Researcher: How does a small helical binder cover exposed hydrophobic strands and a proline-rich loop while satisfying the polar groups among them? That is the problem posed by this chemotaxis phosphatase CheX-like domain-containing protein from Bacillota.

The target sequence is MAFQHIDSFVEAVYTVFAKMLNPELKEVKAGKPFFNEDPLRSYEIAVLVGVLGDIHGQVICGMTEETARNIISRMLEMPIEEIDEMGKSAICELKNIIIGNASTNLSHVGYKCLITPPLIMMNGQVPSFLEHVDTALAIPIVTPYGEVEINLSLRKDDLAS

The starting 63-residue minibinder is PKNFIDFFKEVLKEAKDNGMDVEEAAKLLLERMGYDLDSEDGKSDFDYLMKPENKEIIEKYLQ

The two are predicted to dock like this:
Amino acid sequence: MAFQHIDSFVEAVYTVFAKMLNPELKEVKAGKPFFNEDPLRSYEIAVLVGVLGDIHGQVICGMTEETARNIISRMLEMPIEEIDEMGKSAICELKNIIIGNASTNLSHVGYKCLITPPLIMMNGQVPSFLEHVDTALAIPIVTPYGEVEINLSLRKDDLAS
Amino acid sequence: PKNFIDFFKEVLKEAKDNGMDVEEAAKLLLERMGYDLDSEDGKSDFDYLMKPENKEIIEKYLQ
Repeated sequence: MAFQHIDSFVEAVYTVFAKMLNPELKEVKAGKPFFNEDPLRSYEIAVLVGVLGDIHGQVICGMTEETARNIISRMLEMPIEEIDEMGKSAICELKNIIIGNASTNLSHVGYKCLITPPLIMMNGQVPSFLEHVDTALAIPIVTPYGEVEINLSLRKDDLAS
Repeated sequence: PKNFIDFFKEVLKEAKDNGMDVEEAAKLLLERMGYDLDSEDGKSDFDYLMKPENKEIIEKYLQ
């Protein structure tokens, strides 16, 4: 899938994260991109990672609690009734699913990047050290488990921006 | 007020200014993110940061 008027490095990062959220997809079914001015507080579950290296910025995967439970249940091959039923272990598994081999996959398309360990925010609760996030390009991905919005605030390291 | 990347870079600058090596810098970052370094989650994220490709990038910030 190619996005008209979207930089190729942004599309590459989106595609890597979209496929990690649903590795069974033969093709990524993206929704219409939009600008999100508050991606940290827009979701019941928000997973934030930083990107450092050839590409610089951050990615926020936003979803409902139900979607998160469905993704975690599929990956653990067991039912999850509530996020807190599994406690912090279920949250840790969501982190592992999202960062997976993202750095390696970006390297395969020509970008050497560190993907930071993620932070997970629930119901708009944001750590005090994160008071501001840049406006993001949000691109929805429809999965069998629900919709995830992938919010991208990225630039190439060698650009003047 | 800062975004996550600014936070990450500021911690790495602190590590550089204090003469920390890559292991010390990674531990500082995880602590500042609220991780318990003795937990399984903290140990897993530390091991992840110590993978050669990640370590190389962190080391550039410590030069």

Modeller: Every structure and binding outcome here comes from computation rather than experiment.

Researcher: Binder L49, in helix 3, rests against target P117. Is L49->F an improvement or a regression?

Modeller: A predicted regression from the start. F49 adds target L114, but binder L30 and M33 lose P117, suggesting that the ring displaces its neighbours.

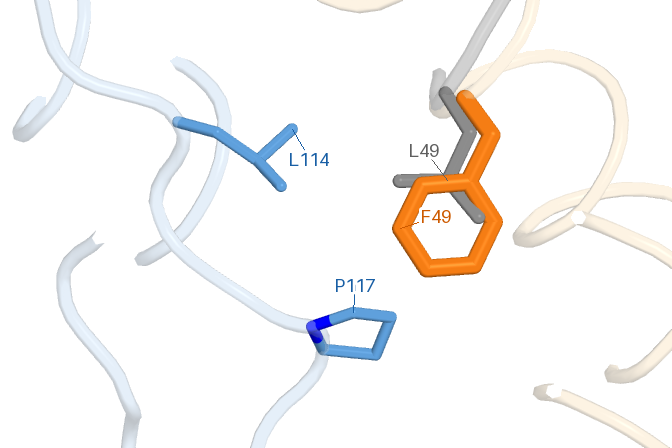
L49->F beside target L114 and P117, with the old side chain gray, the new one orange and target residues blue. Here and below, any dashes link polar atoms that lie close in one sampled model; only those that persist from model to model count as bonds in the text.

Researcher: Binder F4, in helix 1, covers target L48, V49, G50, L119 and L130. L30, in helix 2, meets target P117, and I57, in helix 4, meets target C113 and L114. Characterise F4->L with L30->V and I57->V.

Modeller: Unfavourable: predicted binding suffers. L4 loses target G50, L119 and L130, V30 loses P117, and V57 loses C113. Thinner packing may be responsible, though no substitution is isolated.

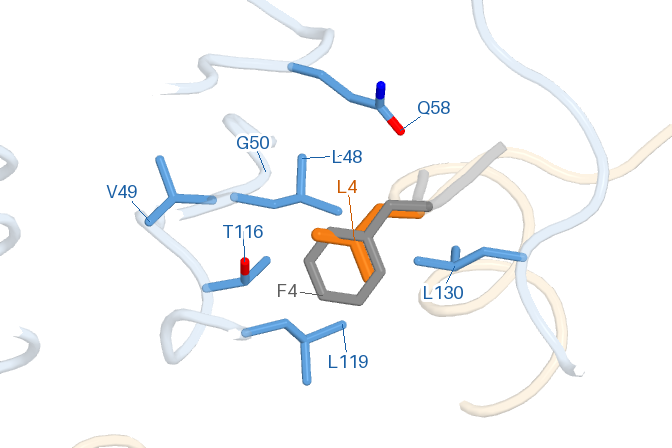
F4->L with target L48, V49, G50, L119 and L130.

Researcher: Summarise the consequence of L30->F, at that same contact with target P117.

Modeller: Reduced binding is predicted. F30 still meets P117, while binder I5 and K9 lose target H56, so the extra bulk may shift helix 1.

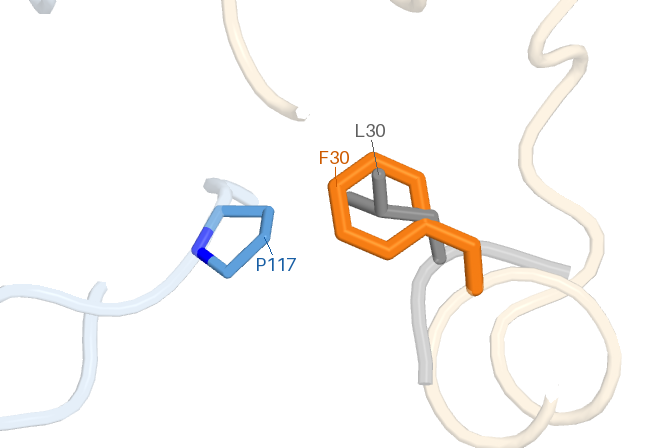
L30->F beside target P117.

Researcher: Binder K2, in the opening loop, makes backbone hydrogen bonds with target E131 and H132. F8, in helix 1, touches target L52, L114 and T116. Is K2->T with F8->M an improvement?

Modeller: No, modelled binding is about the same, so the start remains the current lead. T2 keeps only the H132 bond and M8 loses L114, perhaps offset by binder I57 reaching target L52.

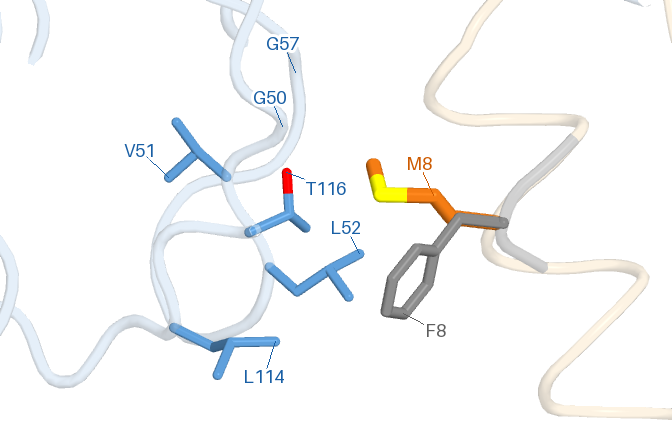
F8->M with target L52, L114 and T116.

Researcher: Binder Y48, in helix 3, lies against target I99, I115 and P117 and hydrogen-bonds to the I115 backbone. Is Y48->F tolerated?

Modeller: No, predicted affinity falls sharply. F48 keeps I99 and I115 but loses the hydrogen bond and P117. The hydroxyl probably anchors the ring while satisfying an exposed backbone group.

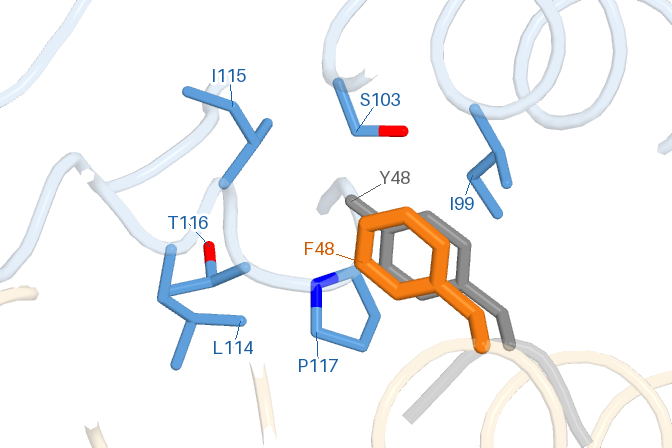
Y48->F with target I99, I115 and P117.

Researcher: Binder I5, in helix 1, contacts target G50, L52, H56 and G57. Is I5->A an upgrade?

Modeller: Yes, a predicted upgrade, and this mutant becomes the current lead. A5 gives up G50, while binder D6 gains a hydrogen bond to target H56 and binder K9 a salt bridge to target D157. A methyl group may let the helix settle better against this glycine-rich surface.

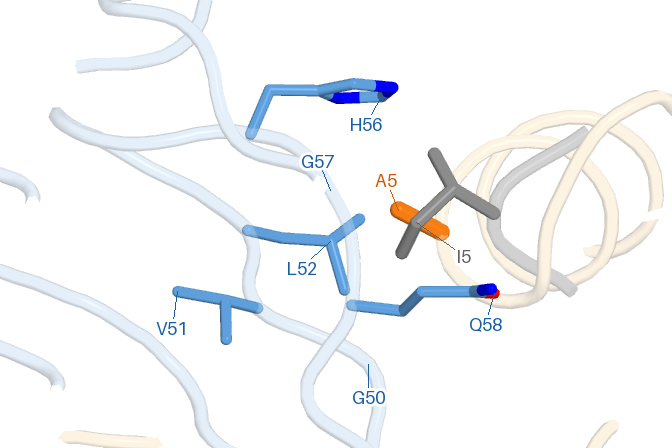
I5->A with target G50, L52, H56 and G57.

Researcher: Binder loop residue N3 touches target Q58. D45, in helix 3, meets target P117 and forms a salt bridge with target K95. Is N3->T with D45->Q an improvement or a regression?

Modeller: A computed improvement, and both are carried forward. T3 adds target G57, Q45 keeps P117 without the salt bridge, and binder L30 regains a P117 contact lost with I5->A. That bridge seems dispensable, but either substitution could supply the gain.

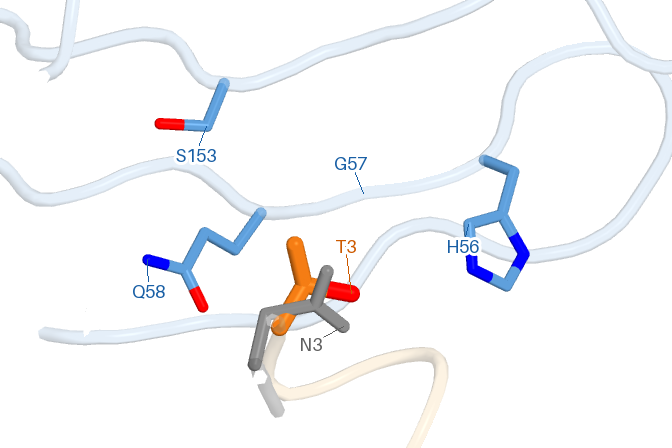
N3->T with target G57 and Q58.

Researcher: Binder K2 now only grazes target H132, V133 and D134, while Y48 holds target I99 and I115. Characterise K2->M with Y48->R.

Modeller: Unfavourable: binding is expected to suffer. M2 stays peripheral, and R48 retains only I99. Losing the I115 backbone bond is the likely cause, as with phenylalanine, although both positions change.

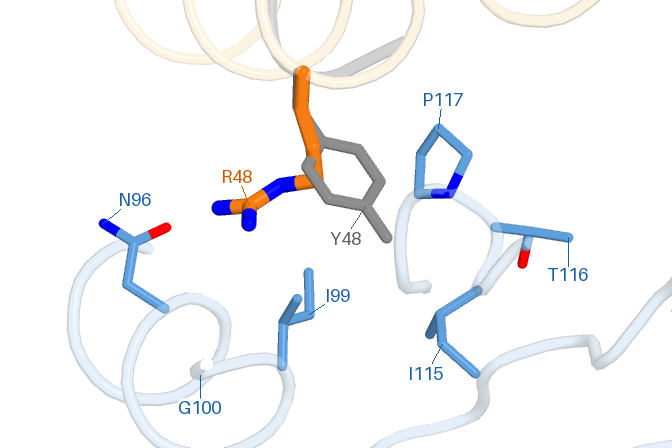
Y48->R with target I99, I115 and P117.

Researcher: Summarise the effect of L30->V alone, where the binder's leucine touches target P117.

Modeller: Reduced binding, by prediction. V30 has no stable target contact, and binder Y35 also loses P117. Valine seems too short and phenylalanine too bulky here.

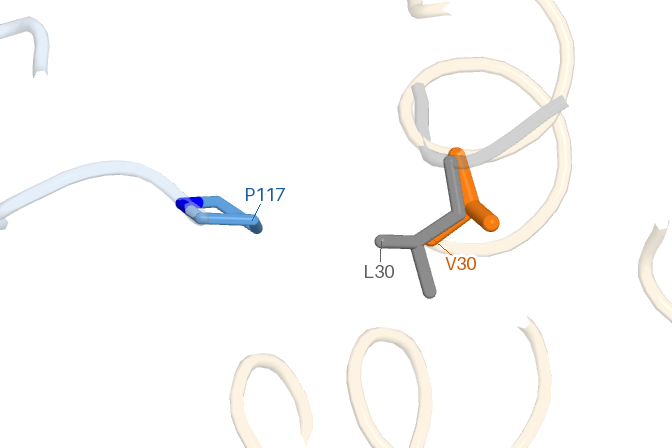
L30->V beside target P117.

Researcher: Binder T3 touches target G57 and Q58, and F4 covers target L48, V49, G50 and L119. Does T3->D with F4->N improve binding?

Modeller: No, it is a predicted regression. D3 trades its packing for a salt bridge with target R155, and N4 loses V49 and L119. A polar amide probably suits this hydrophobic patch poorly, though D3 may share the blame.

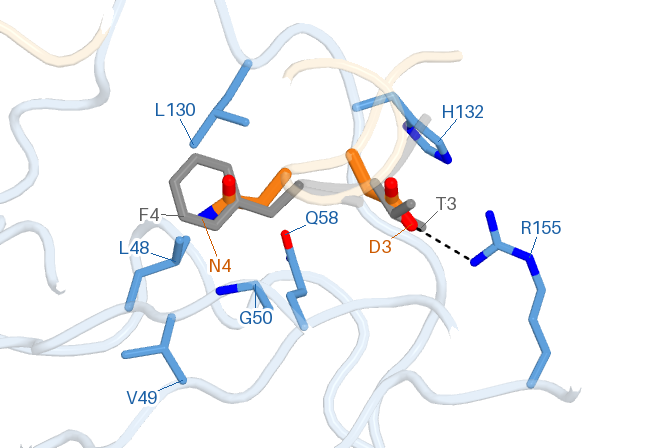
T3->D and F4->N with target L48, V49, Q58 and R155.

Researcher: Binder P1 brushes target F129 and H132. K9, in helix 1, touches target L52 and H56, near the similarly charged target R155. Are P1->S and K9->V tolerated alongside F4->L on the hydrophobic patch?

Modeller: Yes, and predicted affinity even improves, so all three enter the current lead. S1 and V9 make only glancing contact, L4 this time keeps target L48, V49, G50 and L119, and binder I58 gains target L114. Relieving charge repulsion may help, but the credit cannot be divided.

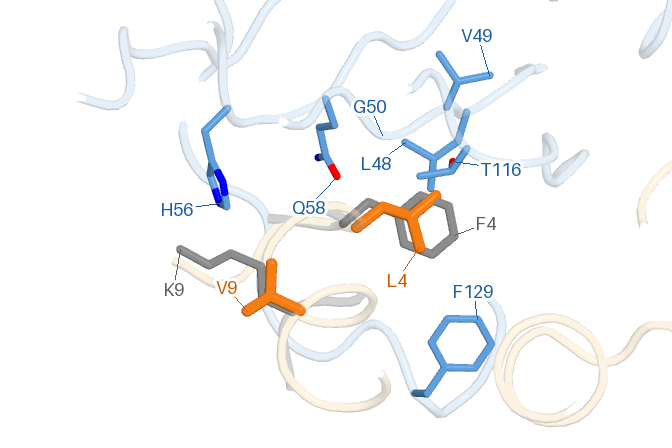
F4->L and K9->V with target L48, V49, G50 and H56.

Researcher: Binder L30 and loop residue Y35 touch target P117, and Y35 hydrogen-bonds to the target's P118 backbone. D41, in helix 3, meets target C92 and pairs with target K95. Is combining L30->Y, Y35->F and D41->N an upgrade?

Modeller: No, a large predicted downgrade. Both rings meet P117, but the backbone bond and salt bridge vanish, and binder M33 and L49 lose P117. Lost polar anchors and crowding could both contribute.

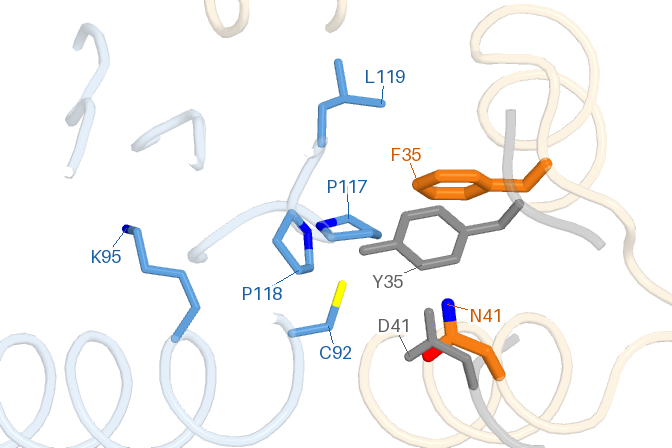
Y35->F and D41->N with target C92, K95, P117 and P118.

Researcher: In helix 1, binder L4 covers the hydrophobic patch and D6 hydrogen-bonds to target H56. Is L4->V with D6->E an improvement or a regression?

Modeller: A large regression in modelled binding. V4 gains target L130 but loses V49 and L119, and E6 drops the H56 bond. Valine may be too short and glutamate too long for their respective partners.

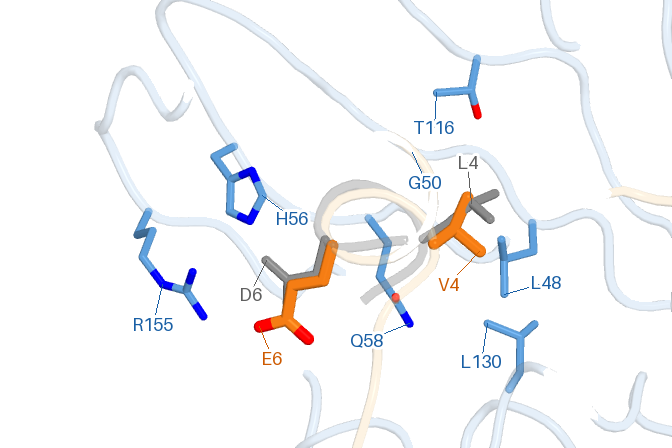
L4->V and D6->E with target L48, G50, H56 and L130.

Researcher: Binder L49 touches target P117, while Y61, in helix 4, skims target L52 and G53. Characterise L49->E with Y61->H.

Modeller: Unfavourable: computed binding suffers. E49 keeps P117 and H61 settles against L52, but binder A5 and F8 lose L52. The cost may come from placing charge beside proline or from disturbing helix 1.

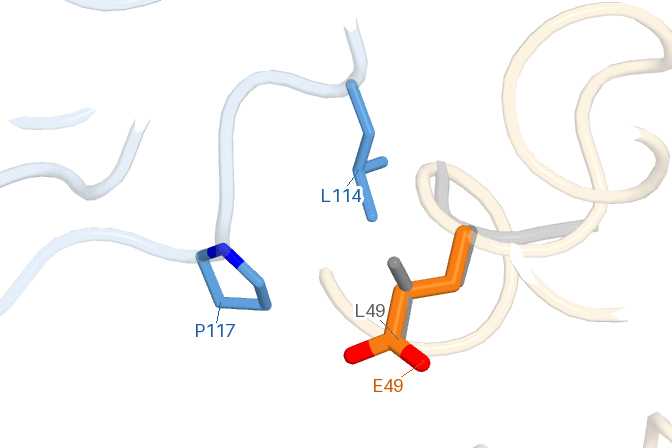
L49->E beside target L114 and P117.

Researcher: Binder S1 lightly touches target H132, V133 and D134. Summarise the consequence of S1->P.

Modeller: Predicted binding is essentially unaltered, so serine stays. P1 and binder L4 both gain target F129, but the added contacts bring no evident benefit.

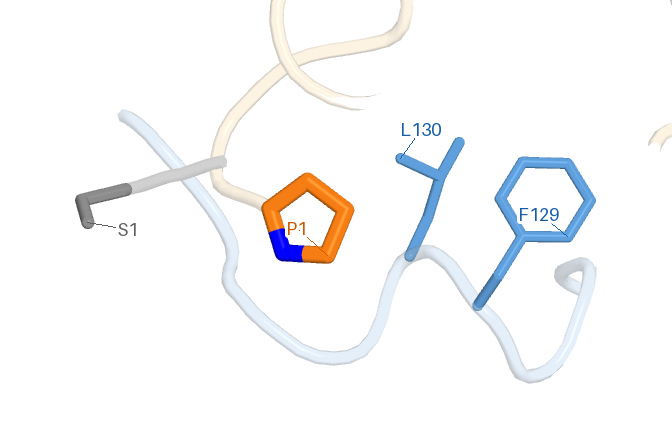
S1->P near target F129 and L130, with the old binder laid onto the new pose.

Researcher: Binder A5 meets target L52, H56 and G57, F7 in the same helix meets target F129, and Q45 meets target P117. Does combining A5->I, F7->W and Q45->S improve binding?

Modeller: No, a large regression is predicted. W7 and S45 keep their partners and I5 adds target G50 and V51, but binder L4 loses target G50 and L119, and binder T3 loses target G57. Isoleucine may prop the helix away, consistent with I5->A, though the other substitutions could contribute.

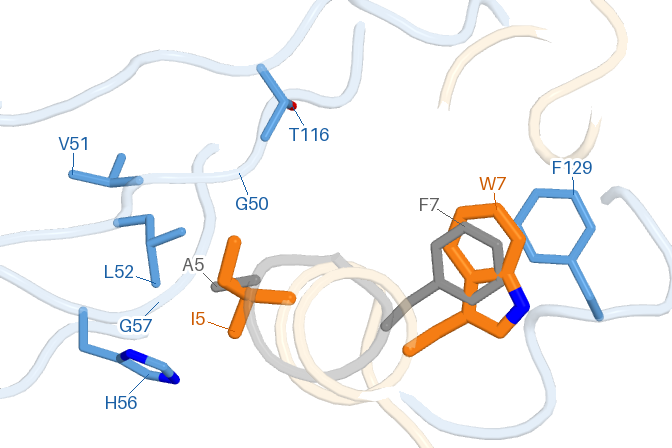
A5->I and F7->W with target G50, V51, L52 and F129.

Researcher: Which design is best overall?

Modeller: The one carrying P1->S, N3->T, F4->L, I5->A, K9->V and D45->Q. It is predicted to bind far better than the start, with a confidently modelled interface.

Its sequence is SKTLADFFVEVLKEAKDNGMDVEEAAKLLLERMGYDLDSEDGKSQFDYLMKPENKEIIEKYLQ

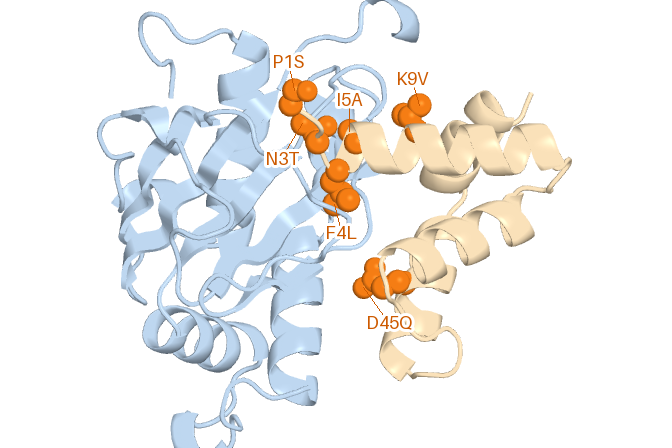
The final complex, with the target pale blue, the binder pale orange and side chains that differ from the start as orange spheres.

Researcher: What does this target want from a binder?

Modeller: Along the target's strands, the predictions favour a closely fitted helix 1: a hydrophobic residue with leucine's reach at binder position 4, a small alanine at 5, and aspartate at 6 facing target H56. Threonine at 3 and neutral residues at 9 and 45 accompany gains, though only in combinations.

Around target P117, they favour leucines at binder positions 30 and 49, with polar anchors nearby. The clearest is binder Y48, whose hydroxyl reaches the target's I115 backbone. Binder Y35 and D41, bonding to target P118 and K95, have only joint support.

The predictions argue against removing those anchors, enlarging 5, 30 or 49, shortening 30, and probably making 4 small or polar. A new contact seems to offer little when it costs the neighbouring residues theirs.